# Editing a nanobody against a YlxR domain-containing protein

The target was a YlxR domain-containing protein from unclassified Chloroflexota.

Target sequence: MKHIPQRTCIACREVKPKRQLIRVVYSSATRIAEVDRSGRKPGRGAYLCSASSCWGKRLSKNRLEHVLRGRIGNENWADIVRSGAELTANVEERSLEVGDLE

Starting nanobody, numbered sequentially along the chain: EVQLQASGGGLVQPGGSLRLSCAASGILSNMFLASWYRQAPGKQREVVATIIFEDNTNYQDSVEGRFTISRDMAKNTVYLQMNSLKPEDTAVYFCNAYSPRKKGGDYWGQGTQVTVSS

Computed backbone of the complex, before any changes:
Amino acid sequence: MKHIPQRTCIACREVKPKRQLIRVVYSSATRIAEVDRSGRKPGRGAYLCSASSCWGKRLSKNRLEHVLRGRIGNENWADIVRSGAELTANVEERSLEVGDLE
Amino acid sequence: EVQLQASGGGLVQPGGSLRLSCAASGILSNMFLASWYRQAPGKQREVVATIIFEDNTNYQDSVEGRFTISRDMAKNTVYLQMNSLKPEDTAVYFCNAYSPRKKGGDYWGQGTQVTVSS
């Protein structure tokens, strides 16, 4: 019987199928974390839902650093948040024609 | 189009305070991420503070405890309260906003000079 890999979202702590989560990967070689859209980039990974609350209010820089076992510089942090905001906004836009983002 | 205007810079003595403002013109109902950057002469631009929504803030280590980023969603304005200013805070300060909508991206304001000198 096949099983589907599951991961815990670091923001909301819910367990979900891995394919439904956004991966953030950390490279110890470059000391850079980034959103990994392919899911195949080498490095330690952390997972978040594609919900805007998990990339905004609930997202903790310190928790992400803990899971990735690496420090995240402030510009790197801003880039990660931008990437997540872009991905979650696209999902929410399909679901909501009249946006509460206006 | 979103247009940003940064203001509030000036000359101040060490230990003094300034409040920077960055107002967005145009219709931007959700600046998901807003940031203040600074650039001192001969140095690269660096992130000073970031805010997600109204209250998820992060600061550069050298300013934490002295600077406070905040925003007024109704006025579409981002602030940087700078207290206990030091000569090393001297720089041109820039505001940045990121909009996640399809026409979004990074928007930058013109810089405002902050000079901390006796």

All structures and effects on binding described here were computed, not measured.

Design 1. The combination I52V/N58D/Y98F outperformed the starting nanobody in silico. Like the asparagine it replaced, binder D58 lay against target K61 and W77, but it added a salt bridge to K61 and a hydrogen bond to N74. Binder V52 kept the contacts with target G56 and V81, while F98 stayed on target R82 and exchanged A85 for E86. The new charge pair was a plausible source of the gain, although the edits were not tested separately. All three were carried forward.

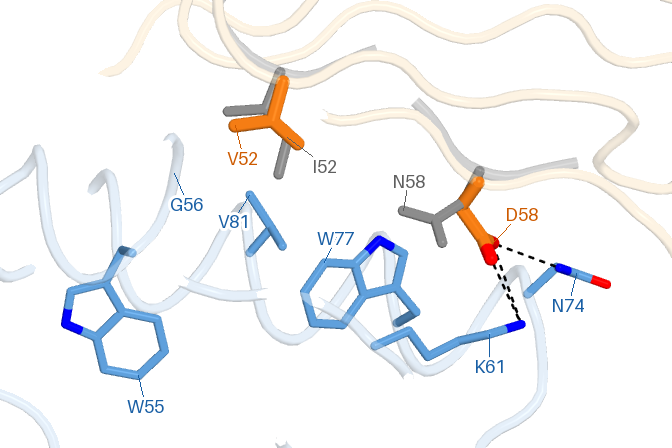
N58D and I52V near target G56, K61, N74, W77 and V81, with old side chains in gray, new ones in orange and target residues in blue. These views use one predicted model apiece and draw its polar contacts as dashes; the description keeps to bonds found in a majority of the models.

Design 2. F98T was predicted to be very harmful. The binder's phenylalanine had rested against target R82 and E86, and with threonine the nanobody could no longer be placed reliably. A short, branched side chain probably could not replace the broad surface that a ring offers to these long target side chains. F98 stayed.

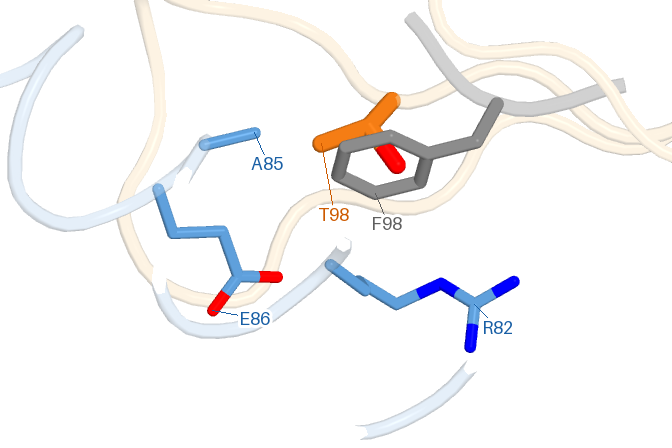
F98T beside target R82, A85 and E86.

Design 3. With V52I/F53I, the modelled interface improved greatly. The restored binder I52 reached target W77 as well as G56 and V81. At binder position 53, phenylalanine had touched target S52, G56 and K57, whereas isoleucine touched only G56. Meanwhile, binder F32 gained contacts with target W55 and G56. The pair may have let neighboring hydrophobic side chains settle together more snugly, though neither edit could be credited alone. This became the best design so far.

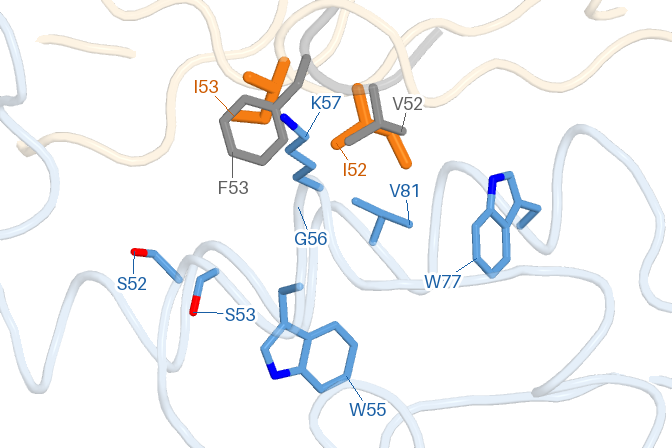
V52I and F53I with target S52, W55, G56, K57, W77 and V81.

Design 4. D55G underperformed the best design so far in silico and was dropped. Neither aspartate nor glycine at this binder position made a steady contact with the target, so the contacts did not explain the loss. Glycine may have loosened the CDR2 loop.

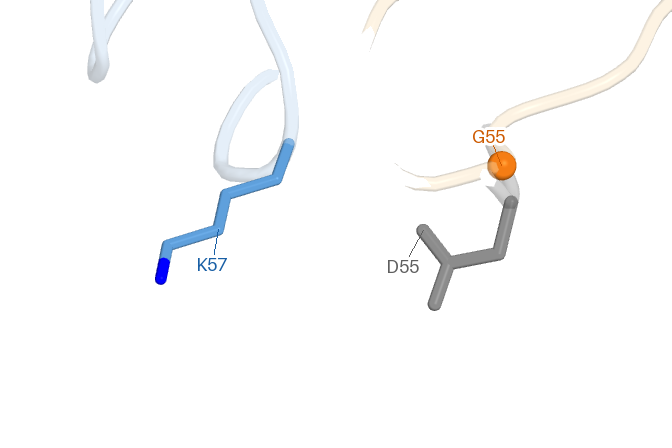
D55G shown with target K57.

Design 5. The modelled interface deteriorated sharply under D55G/D58N. Binder N58 still lay against target K61 and W77, but the salt bridge to K61 and the hydrogen bond to N74 disappeared. Binder I52 also lost target W77 and I53 lost target G56, while E54 gained target K57. The loss was larger than with D55G alone, suggesting that the charge at binder position 58 mattered. Neither edit was kept.

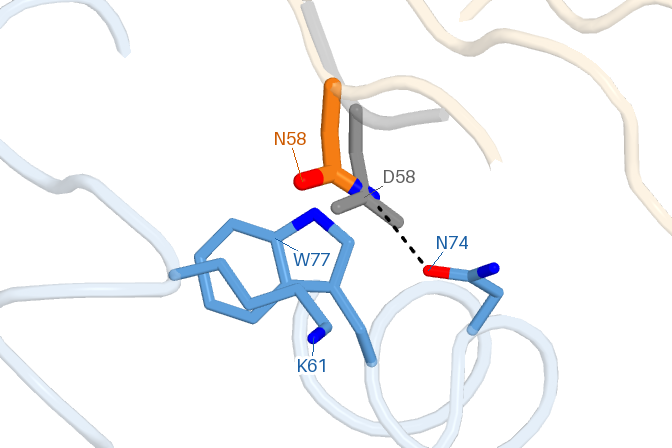
D58N beside target K61, N74 and W77.

Design 6. L33Y/D58E/R101K was predicted to be highly harmful and was discarded. Binder L33 had touched target V81 and R82, D58 had engaged target K61, N74 and W77, and R101 had lacked a steady partner. No dependable pose emerged for the variant. A bulky tyrosine or a longer acid might have fitted poorly, but the cause could not be assigned.

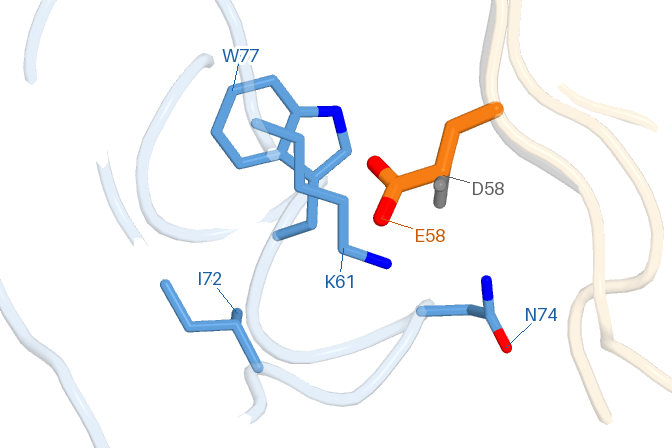
D58E laid onto the earlier design's pose, near target K61, I72, N74 and W77.

Design 7. I52V/D55Y/R101Y left the modelled interface about as good as before. Binder Y101 reached target A89 and E93 and formed a hydrogen bond to E92, where arginine had made no steady contact, and binder L33 gained target A78. In exchange, binder V52 lost target W77 and K102 stopped resting on target E93. Binder Y55 found no lasting partner. Gains and losses may have cancelled, and the edits were not adopted.

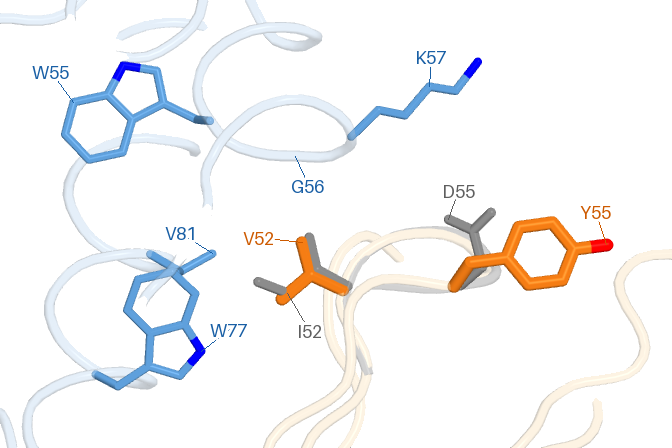
I52V and D55Y with target W55, G56, K57, W77 and V81.

Design 8. In silico, N30R/S35Q underperformed by a wide margin and was set aside. Binder position 30 had no steady contact before or after. Binder S35 had only grazed target R82, and glutamine formed a hydrogen bond to it, so the contacts offered no clear reason for the loss. An added hydrogen bond was no guarantee of a better design.

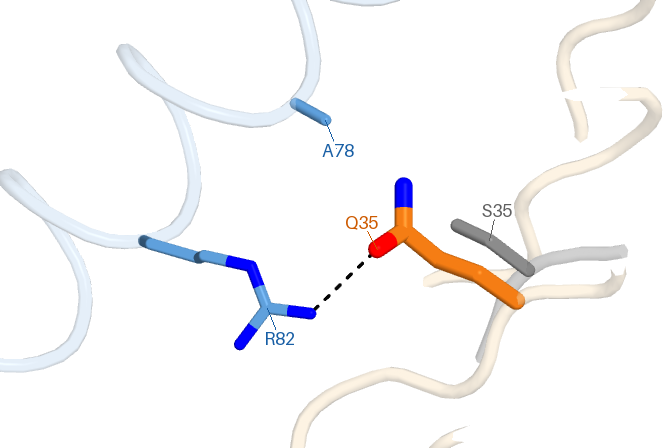
S35Q beside target A78 and R82.

Design 9. D58P/Y59M/F98Y made the modelled interface deteriorate severely, and no convincing binding pose remained. Proline removed the acid that had paired with target K61. It may also have distorted the adjoining backbone, through which binder Y59 had formed a hydrogen bond to target N74. Tyrosine at binder position 98 had been compatible with the starting pose, making it a less likely cause. All three edits were rejected.

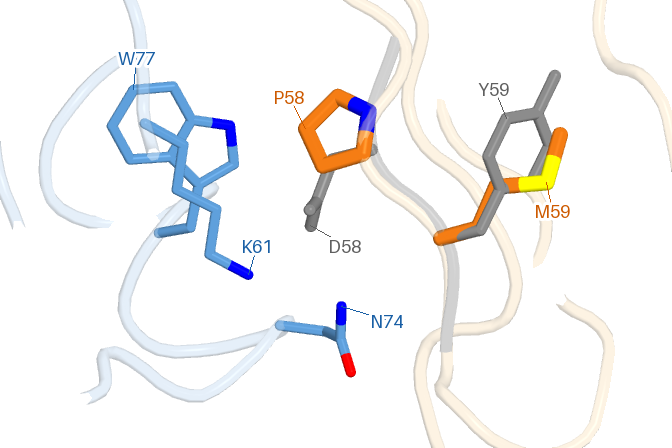
D58P and Y59M laid onto the earlier design's pose, with target K61, N74 and W77.

Design 10. F32I/S35R/N56E was predicted to be strongly harmful. Binder F32 had spanned target W55, G56, V81 and A85, but isoleucine retained only A85. Binder E56 traded asparagine's hydrogen bonds to the backbone of target G56 and L59 for contacts with W77, and binder R35 formed a salt bridge with target E75. The nanobody shifted, pulling its L33 off target V81 and R82 and its V47 off target N74. The new contacts apparently could not compensate for the old arrangement, and the edits were dropped.

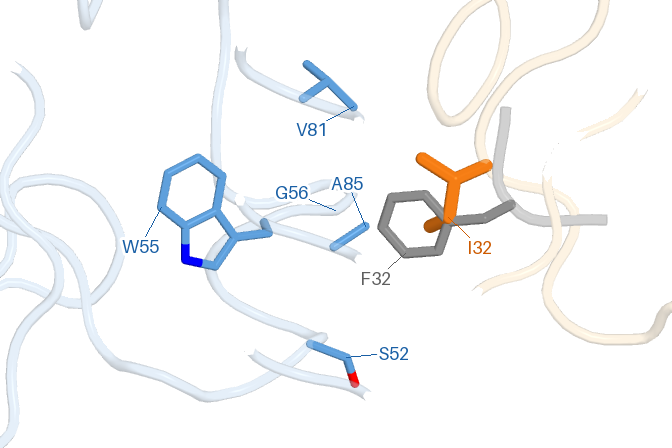
F32I among target S52, W55, G56, V81 and A85.

Design 11. D106Q was predicted to be helpful. Binder D106 had formed a salt bridge with target R82, whereas glutamine simply lay against that arginine. Binder K102 also stopped leaning on target E93, although a backbone hydrogen bond linked them. The contacts did not readily explain the gain. One possibility was that a neutral side chain cost less to withdraw from water than a charged one. The edit joined the best design so far.

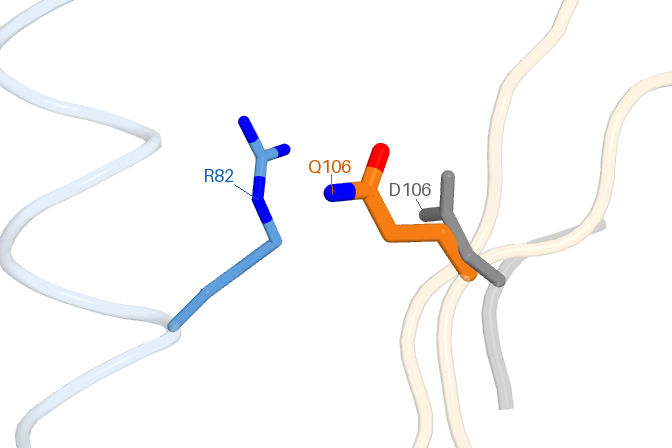
D106Q beside target R82.

Design 12. D55G/K102G was predicted to be harmless, but brought no gain and was not kept. Binder G102 only brushed target E93, without the earlier backbone hydrogen bond, and G55 remained at the fringe of the interface. Binder I52 lost target W77, while I53 and N56 lost their contacts with target G56. These changes did not explain why D55G was tolerated here but not in design 4, and its effect may have depended on the surrounding sequence.

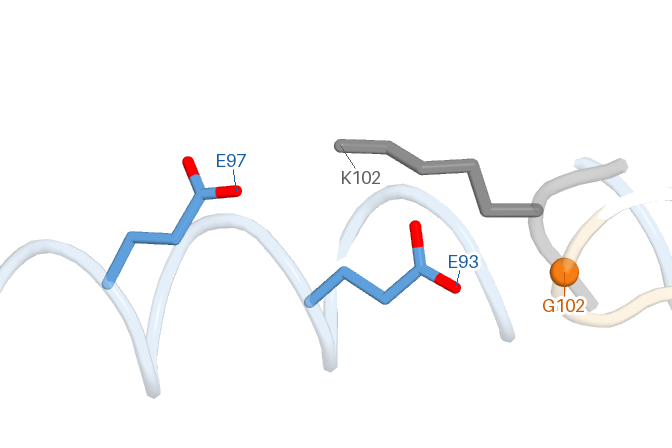
K102G shown with target E93 and E97.

Design 13. R101M performed on a par with the best design so far in silico. The binder's arginine had made only glancing contact with target E93, and methionine had no steady partner, although neighboring K102 settled back against E93. Binder position 101 seemed to contribute little, and arginine was retained.

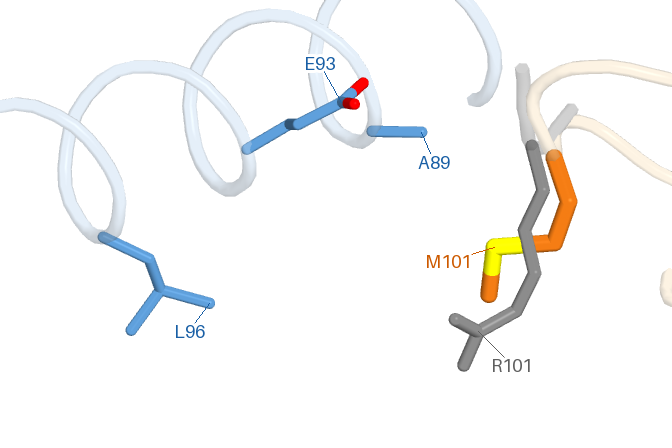
R101M near target A89, E93 and L96.

Design 14. With D58E alone, the modelled interface deteriorated. Glutamate still touched target K61 and W77, but made neither the salt bridge to K61 nor the hydrogen bond to N74. Because the charge was unchanged, the extra methylene group probably carried the carboxylate out of position. The binder kept D58.

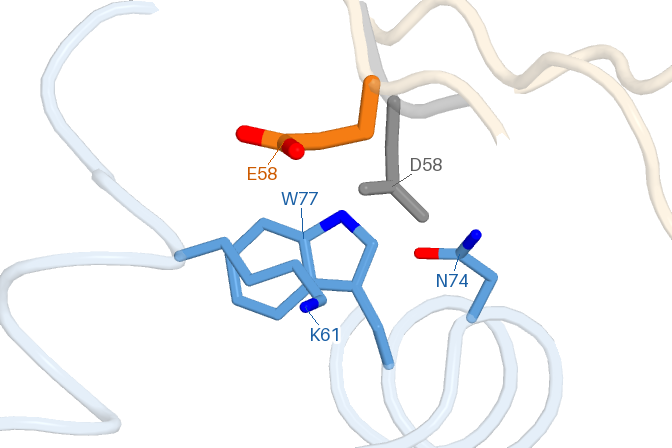
D58E beside target K61, N74 and W77.

Design 15. P100G underperformed badly in silico. The binder's proline had sat against A85 and A89, one turn apart on a target helix, and the glycine variant had no trustworthy pose. Proline supplies both a small nonpolar surface and a stiff backbone, so losing either could have unsettled CDR3. P100 stayed.

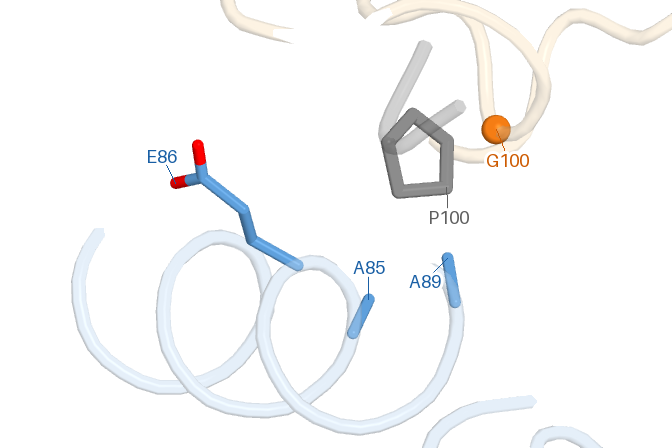
P100G laid onto the earlier design's pose, by target A85, E86 and A89.

Design 16. L33I/D58A/F98E was predicted to be very harmful and was not carried forward. The pose moved, leaving binder A58 against target A78 instead of K61, N74 and W77, and binder I33 against target R82 instead of V81. Binder F32 lost target W55, G56 and A85. Although binder E98 formed a salt bridge with target R82, and M31 and I53 found new contacts, these apparently did not offset the losses.

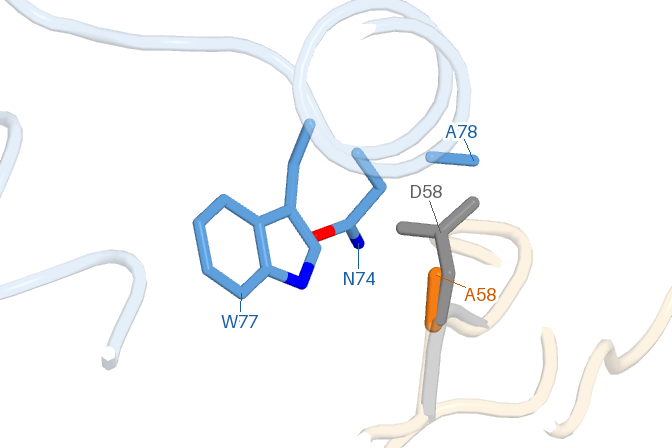
D58A near target N74, W77 and A78, with the old binder laid onto the new pose.

Design 17. I52V/D55G/D58N underperformed in silico, so the best design so far stood. Binder V52 no longer reached target W77, I53 lost target G56, and G55 had no steady partner. Binder N58 gained a hydrogen bond to target W77 but gave up the salt bridge to K61 and the hydrogen bond to N74. This fitted a preference for aspartate, though the other edits may have contributed.

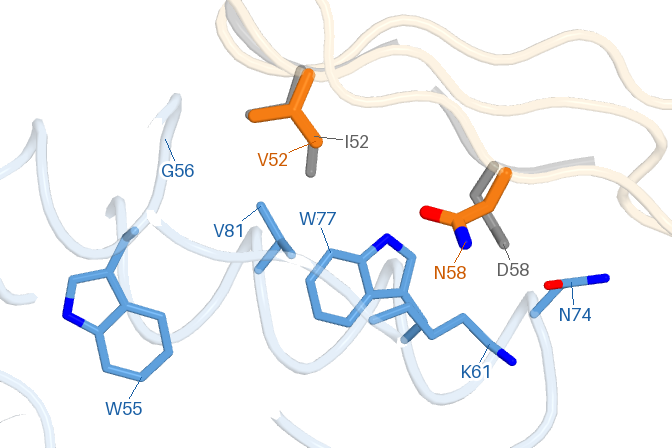
D58N and I52V with target G56, K61, N74, W77 and V81.

Design 18. After I52F/D58V, the modelled interface deteriorated drastically, and the nanobody's placement became uncertain. Phenylalanine may have been too large for the space that binder I52 occupied among target G56, W77 and V81. Valine, for its part, could not reproduce aspartate's polar bonds to target K61 and N74. Either or both could have been responsible, and neither was kept.

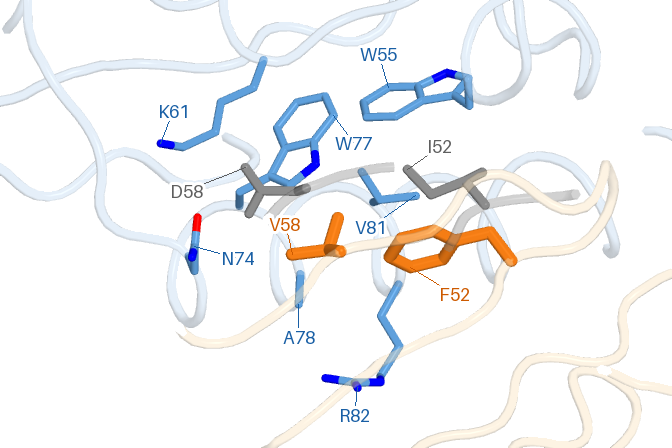
D58V and I52F with target W55, K61, N74, W77 and V81.

The best design overall was design 11, which differed from the start by F53I/N58D/Y98F/D106Q. It far outperformed the starting nanobody in silico, and its interface was predicted with confidence.

Final sequence: EVQLQASGGGLVQPGGSLRLSCAASGILSNMFLASWYRQAPGKQREVVATIIIEDNTDYQDSVEGRFTISRDMAKNTVYLQMNSLKPEDTAVYFCNAFSPRKKGGQYWGQGTQVTVSS

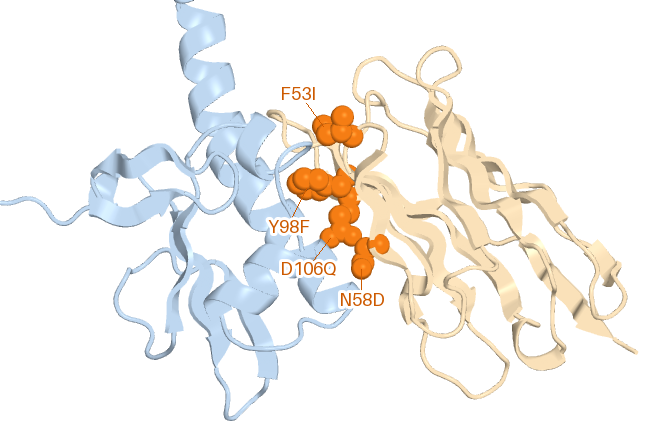
The whole final complex, with the target in pale blue, the binder in pale orange and the side chains that differ from the start as orange spheres.

Against this target, the predictions most clearly favored aspartate at binder position 58, where a short acid could pair with target K61, bond to N74 and rest against W77. Every design that replaced it fared worse, even with glutamate alone. They also favored a hydrophobic group of binder F32, L33, I52 and I53 over target W55, G56, W77 and V81, with binder N56 bonding to the nearby target backbone. Evidence for these residues came from combined edits, and valine at position 52 was sometimes tolerated. The binder's unedited Y37 and V47 covered target N74 and E75.

In CDR3, the predictions favored an aromatic ring at position 98 and glutamine over aspartate at 106, both against target R82, together with proline at 100 against target A85 and A89. Binder positions 101 and 102 appeared permissive. The edits to avoid included F98T and P100G, and, less certainly, glycine at binder position 55 and larger side chains at 33, 35 or 52. A new salt bridge or hydrogen bond was not enough by itself, as the favored designs also preserved the pose and its hydrophobic contacts.